Nanobody recognition of 7,8-dihydroneopterin aldolase

The target is 7,8-dihydroneopterin aldolase, a folate pathway enzyme, from Enterobacteriaceae. The binder is a 126-residue nanobody, numbered sequentially rather than by an antibody scheme. Every structure and every effect on binding described here comes from computation, not experiment.

Target sequence: MDIIFIKELTIMTYVGVYNWEKNRLQKLVLDLEISWNNQLAAISDNVVNCLNYEIITEVVISLVTGKHFSLIETVAENISDQLISQFKIPWILIKVSKPSAIPQASNVGVIIERGKR

Starting nanobody: QVQLVESGGGPVEAGGSLRLSCAASGRDFQIVFMAWFRQAPGKEREFLSVLFWDRNTTSIADSVKGRFTMSRDPAKITVYLQMNGLKPEDTAVYYCAALYLPPVGGDGLSKLNNDWGQGTQVTVSS

In silico complex, binder last:
């Protein structure tokens, strides 16, 4: 089974509950690995039978910017749930990072893994 | 739920042109992309083109590249498929599809959804 990966997808969006400046855009950096099978996609009646990294990228950007999330964990969960349910993706690994969140660290974030590879 | 209505199909002679339209309507939805497919009798549905809404960029299948182009009218939430140099092999039902985010539900999350139009017949005679 092939892996699609998207590395360092950078999105400016609204996120956070502890930031009293909720009207400020913040940088999120996403890394995704997604297993997919062209034969399974070809037999689906889903509109995205030609699934590729272009479509996944546009969908992820829409999901992240379409809502104001309080936690980056929730961003990761929403992306995984929606991609798995909509595209029948068997396995996904998502890392969501906030590079500016802690000055002493170059990056902080969460990694979640869903499904079976 | 988004309603998709295709129009502009019909009979056309080989070498001719048609422009298909697909209008999207509904409550408070956000289009992620719209796409064109076709299905000839006895064949599998074939992808033709996709338009990514926010960036207004398109991708066209190799089988029709150079003959078909896709565009939109954002004010009408409508996409077009311009078909030139039509051949008898282009005879099919042409479907519009959309991937979109509907209005948020009670949990505050908008769930990706997809819908199809009913299709419009294109018949290319020799």

The starting design lies against a largely helical face of the target. From CDR2, F52 rests on target E54, I55 and E58, and R55 forms a salt bridge with that same E58. From CDR1, V32 and F33 meet target V59 and V47, while framework F37 and F47 meet target V47 and C50. CDR3 lays L99, L101 and L112 over target V59, S62, L63, Q82 and Q86, and its L109 reaches target K67. Each round makes one or more swaps in the incumbent, the best design so far. Swaps always refer to nanobody positions.

Round 1. The short version for D54Q with L109I: better binding is predicted. In CDR2, D54 has no steady partner, whereas Q54 lies against target E58 and I61 and makes a backbone hydrogen bond to E58, as does its neighbor W53. In CDR3, L109 rests on target K67, while I109 only brushes K67, N78 and Q82. Removing a negative charge beside a target glutamate plausibly helps, but the swaps arrive together and neither can take the credit. Both enter the incumbent.

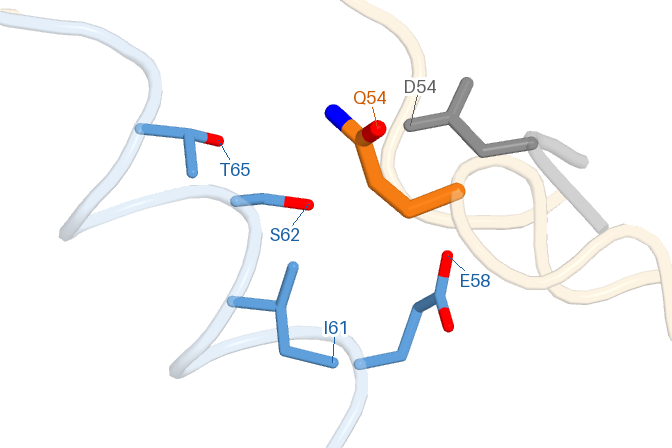
D54Q beside target E58, I61, S62 and T65, with the old side chain gray, the new one orange and target residues blue. These views use one predicted model apiece and draw its polar contacts as dashes; the description keeps to bonds found in a majority of the models.

Round 2. For V32Q, the call is much worse predicted binding. V32 of CDR1 nestles against target E58, V59 and S62. With glutamine there, the complex cannot be modelled with confidence, so there are no new contacts to interpret. A longer, polar side chain may fit poorly where a compact hydrophobic one sits. The incumbent keeps valine.

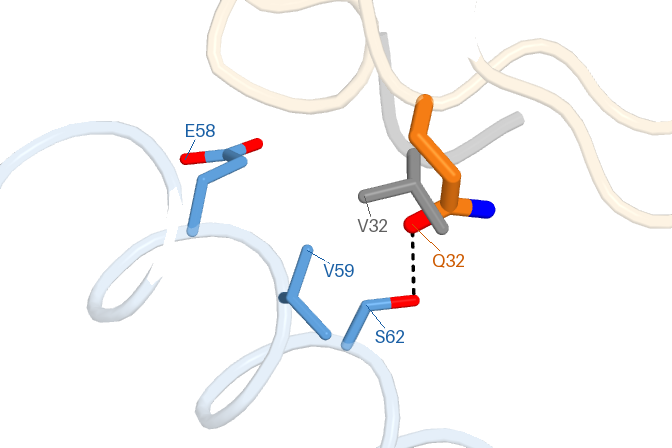
V32Q with target E58, V59 and S62.

Round 3. If G108W goes ahead, the incumbent is expected to remain much the better binder. G108 of CDR3 makes a backbone hydrogen bond to target K67. Tryptophan settles on target L63 instead, the nanobody shifts, and its S110 and L112 lose their backbone bonds to target Q82. The loop probably relies on glycine's small size or backbone freedom, and new hydrophobic contact does not make up the loss. Glycine stays.

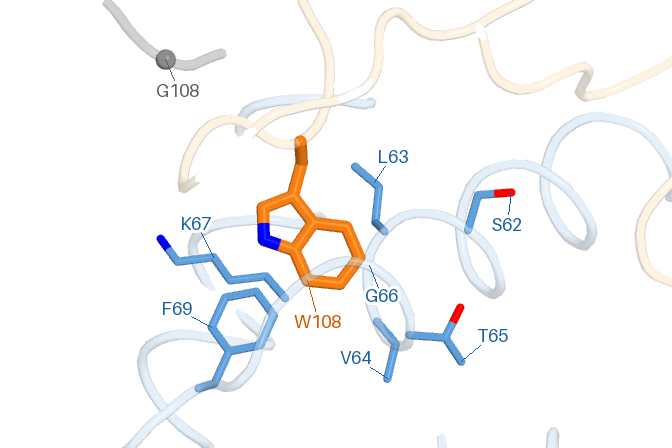
G108W near target L63, G66 and K67, with the old binder laid onto the new pose.

Round 4. L101R likely disfavors complex formation, and strongly. L101 of CDR3 covers target S62 and L63. Arginine hydrogen bonds to S62 and reaches target G66 but gives up L63, and as the pose moves, nanobody F33 and F37 leave target I43. Polar bonds appear to be a poor exchange for leucine-to-leucine contact here. The swap is dropped.

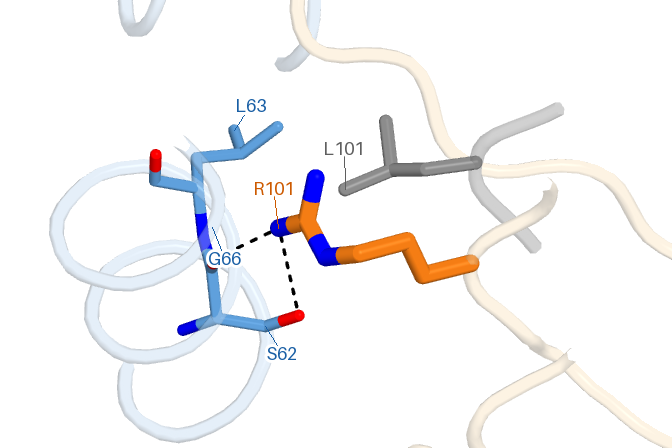
L101R with target S62, L63 and G66.

Round 5. K111R against the incumbent: stronger, by prediction. Both side chains at this CDR3 position are positively charged, and both make only glancing contact with target Q82. Arginine offers a broader, flatter tip, but the contacts do not explain the gain. R111 is carried forward.

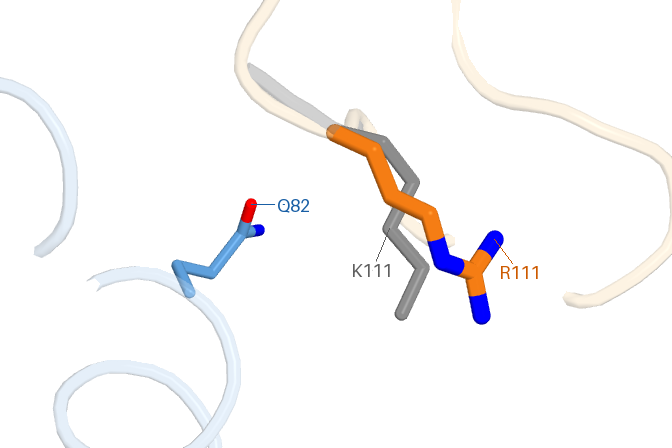
K111R with target Q82.

Round 6. The flag on P102T is a predicted affinity gain. Neither residue at this CDR3 position holds a steady contact with the target. Elsewhere, nanobody Q30 gains a hydrogen bond to target K67, G108 pairs backbones with target H68, and Q54 meets target S62. In exchange, Q54 loses a bond to target T65 and S110 one to target Q82. The benefit seems indirect, perhaps because removing the proline ring lets the loop settle differently. T102 joins the incumbent.

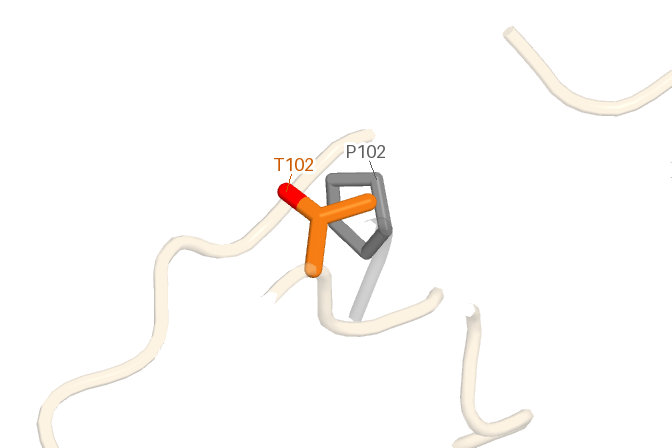
P102T, with no target residue close enough to be drawn.

Round 7. The short version for N114Y: much worse binding is expected. N114 of CDR3 grazes target Q86, and tyrosine does little more, skimming Q86 and A42. Meanwhile nanobody L99 leaves target Q86, V32 leaves target S62, and Q30 loses its bond to target K67. The ring may disturb its neighbors without finding a surface of its own. Asparagine is retained.

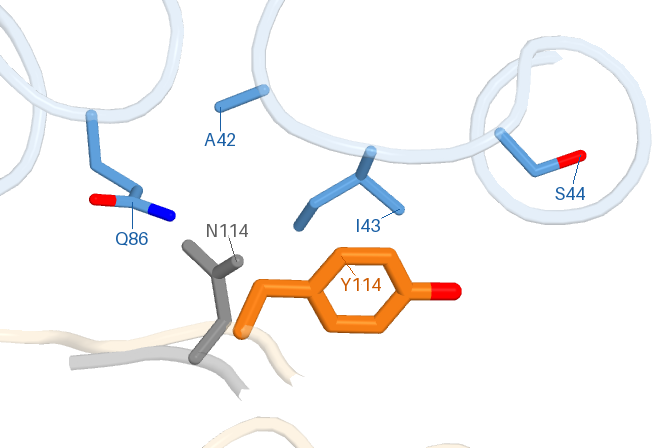
N114Y with target A42, I43, S44 and Q86.

Round 8. For S59T, the call is no real difference in predicted binding. Serine and threonine at this CDR2 position both lie against target L51. The extra methyl group seems to be tolerated without adding anything useful, and the incumbent keeps serine.

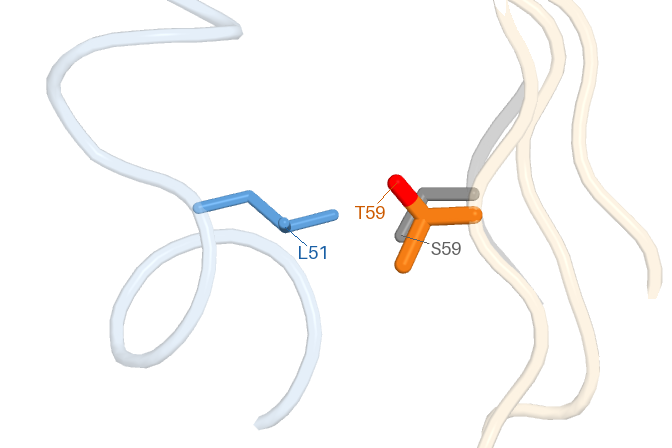
S59T with target L51.

Round 9. If S110L goes ahead, the incumbent is predicted to stay the better binder. S110 of CDR3 makes a backbone hydrogen bond to target N78. Leucine preserves it and adds contact with target L63, G66 and K67. However, nanobody G108 loses its pairing with target H68, I109 leaves target T74, and Q30 trades target K67 for G66. The added bulk apparently displaces the neighboring stretch of loop. Serine stays.

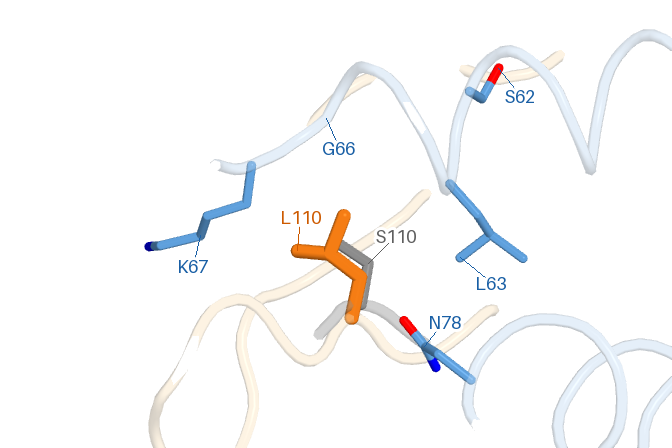
S110L with target S62, L63, G66, K67 and N78.

Round 10. F52A likely works strongly against complex formation. The CDR2 phenylalanine spans target E54, I55 and E58, whereas alanine reaches only E58. The nanobody repositions, with its F47 leaving target V47 and its Q54 leaving target I61. A broad ring can cover both isoleucine and the nonpolar stems of glutamates, which probably helps seat the nanobody on this helix. F52 is kept.

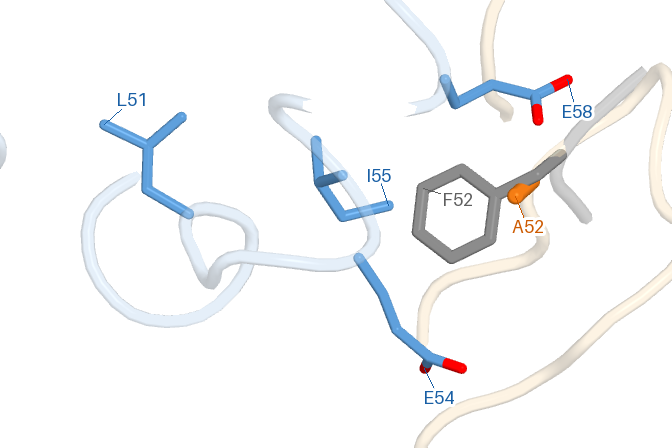
F52A with target L51, E54, I55 and E58.

Round 11. I109G against the incumbent: far weaker in the prediction. By now I109 of CDR3 rests on target T74 and N78, while glycine merely skims K67, F69 and N78. The bonds from nanobody G108 to target H68 and from Q30 to target K67 also disappear. Removing the side chain presumably costs both surface contact and loop stability. Isoleucine remains.

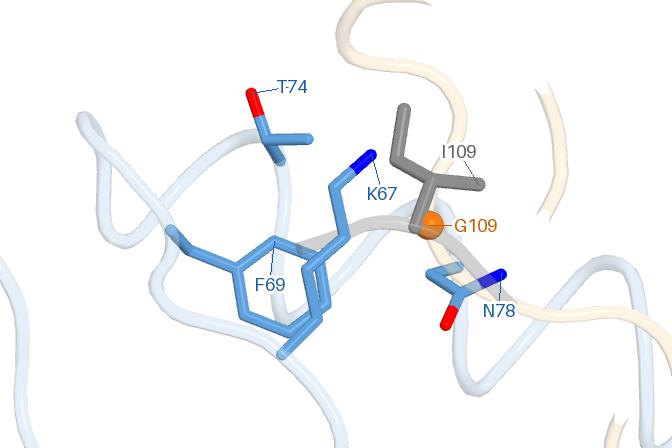
I109G with target K67, F69, T74 and N78.

Round 12. The flag on F33H with F52Y is a large predicted affinity loss. H33 in CDR1 keeps the phenylalanine's contact with target I55 and adds V48, while Y52 in CDR2 still spans target E54, I55 and E58. These contacts do not account for the loss. Both swaps bring polar atoms near the hydrophobic I55, which may carry a cost in shedding water, but their effects cannot be separated. Neither is adopted.

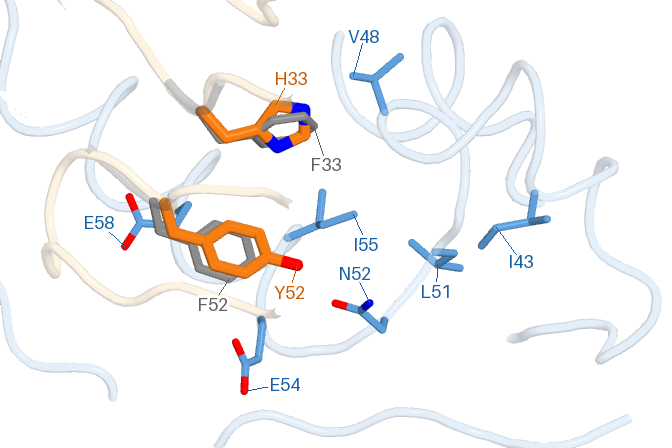
F33H and F52Y with target V48, L51, E54, I55 and E58 among the surrounding residues.

Round 13. The short version for L99P: far worse predicted binding. L99, near the start of CDR3, leans on target Q86, whereas proline meets target I43. Farther along the loop, I109 leaves target N78 and R111 leaves target Q82. Proline restricts the backbone and lacks an amide hydrogen, so it may distort the loop as well as removing leucine's reach. The incumbent is unchanged.

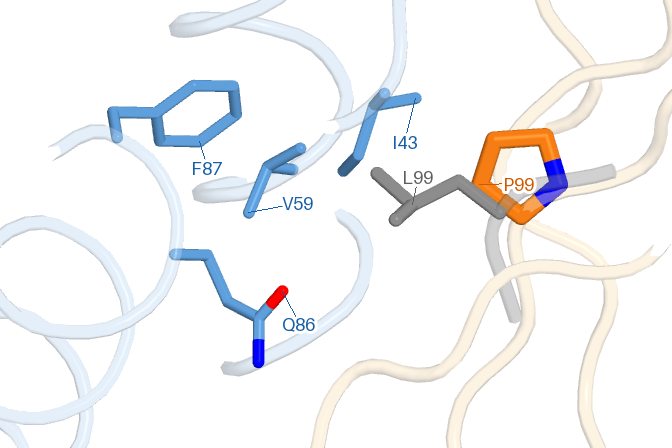
L99P with target I43, V59, Q86 and F87.

Round 14. For L101G with G108D, the call is much worse modelled binding. Within CDR3, G101 has no steady contact where leucine covers target S62 and L63. D108 only grazes target G66, without glycine's backbone pairing to H68. Either swap could be responsible, since rounds 3 and 4 suggest that both positions are sensitive. Both are discarded.

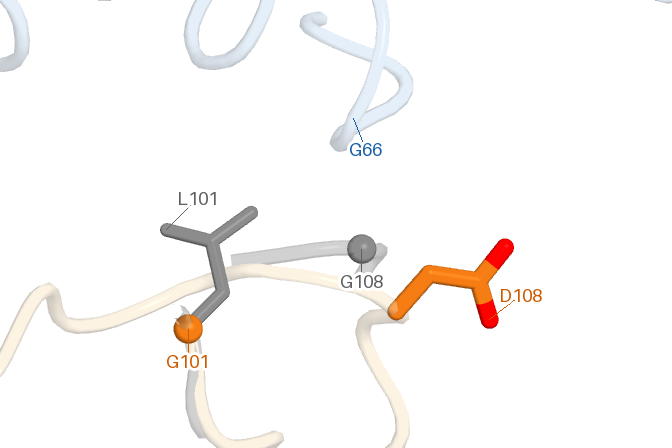
L101G and G108D with target G66, the old binder laid onto the new pose.

Round 15. If R55K goes ahead, the incumbent is expected to remain the stronger binder. R55 of CDR2 forms salt bridges with target E54 and E58, hydrogen bonds to the E54 backbone and lies along target T57 and I61. Lysine holds on to E58 alone, and nanobody W53 and Q54 lose their backbone bonds to that residue. Charge alone seems insufficient, as arginine's branched tip can engage several acceptors at once. R55 stays.

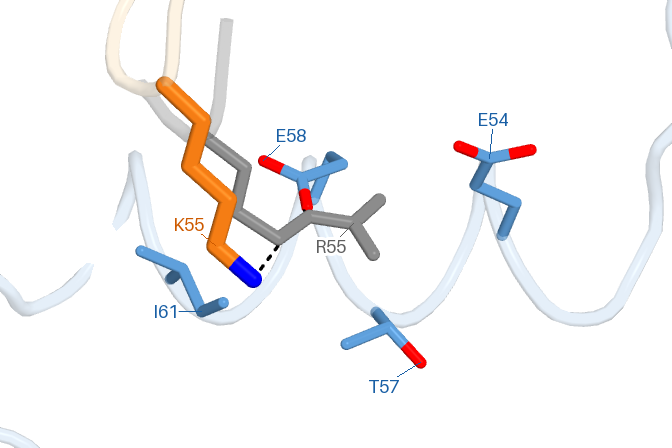
R55K with target E54, T57, E58 and I61.

Round 16. D107V with L112Q likely disfavors complex formation by a wide margin. In CDR3, D107 lies against target F69 and hydrogen bonds to S70 and T74, while L112 rests on target V59, Q82 and Q86. After the swaps the pose changes: V107 moves to target L63, Q82 and Q86, and Q112 only brushes target A42. Nanobody W53 and Q54 also lose their bonds to target E58. A polar anchor and a hydrophobic one vanish together, so their shares of the loss are unknown. Neither swap is kept.

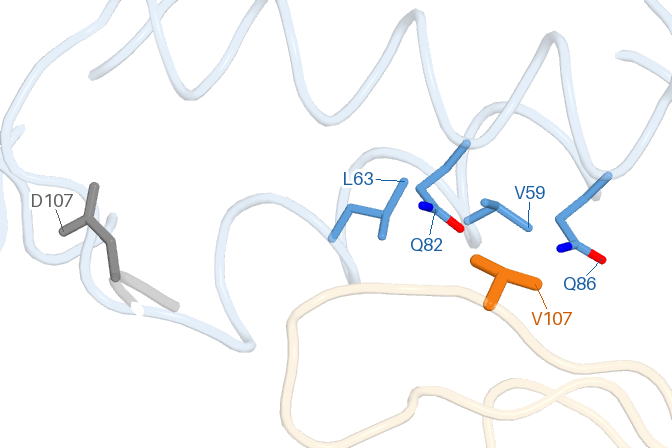
D107V near target V59, L63, Q82 and Q86, with the old binder laid onto the new pose.

Round 17. I109Y against the incumbent: about equivalent in predicted strength. Tyrosine keeps this CDR3 position's contact with target N78, gives up T74 and gains a hydrogen bond to target D81. Together with round 11, this suggests that the position needs a substantial side chain but accepts more than one shape. Isoleucine stays.

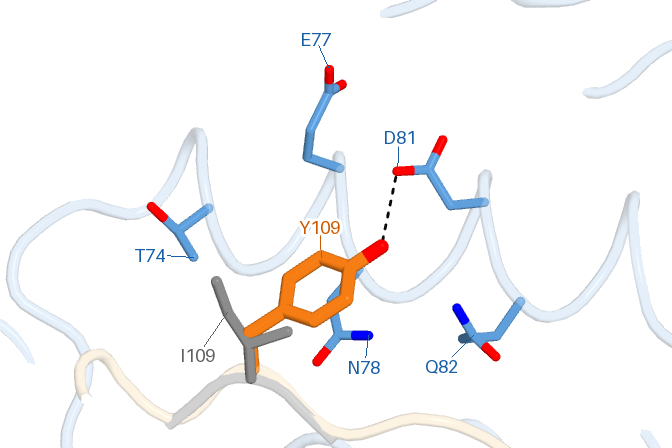
I109Y with target T74, E77, N78, D81 and Q82.

The best design overall is the incumbent from round 6, carrying D54Q, P102T, L109I and K111R. It is predicted to bind far better than the starting design, and its interface is modelled with confidence.

Final nanobody: QVQLVESGGGPVEAGGSLRLSCAASGRDFQIVFMAWFRQAPGKEREFLSVLFWQRNTTSIADSVKGRFTMSRDPAKITVYLQMNGLKPEDTAVYYCAALYLTPVGGDGISRLNNDWGQGTQVTVSS

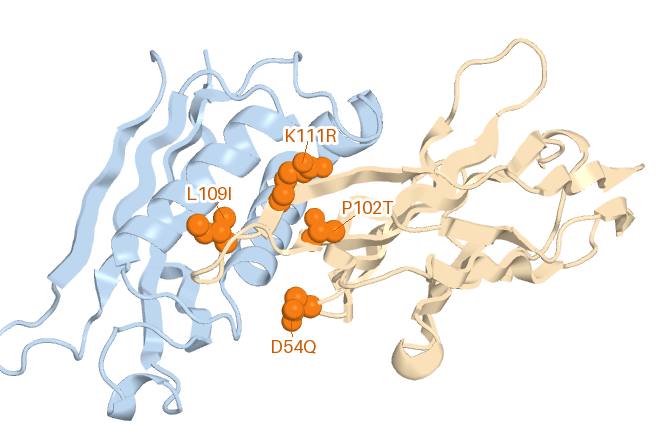
The whole final complex, with the target pale blue, the nanobody pale orange and side chains that differ from the start as orange spheres.

On the target helix running through E54, I55, E58, V59, S62 and L63, the predictions favor nonpolar cover with a well-placed charge beside it. From the nanobody, that means a compact valine at 32, phenylalanine at 52, leucine at 101 and arginine rather than lysine at 55. F33 and Q54 belong to the favored arrangement too, although neither is tested alone.

Around target H68, S70, T74, N78, Q82 and Q86, the predictions favor a CDR3 that keeps its backbone hydrogen bonds. This goes with glycine at nanobody position 108, serine at 110, a sizeable residue such as isoleucine or tyrosine at 109, and leucine at 99. Threonine at 102 and arginine at 111 are preferred for reasons that are less clear. D107 and L112 are worth preserving, though they are only tested as a pair.

The predictions argue against long polar side chains at 32 and 101, stripping the side chain from 52 or 109, proline at 99, and added bulk at 108, 110 or 114. On this surface, a new contact is seldom expected to pay when it displaces those already in place.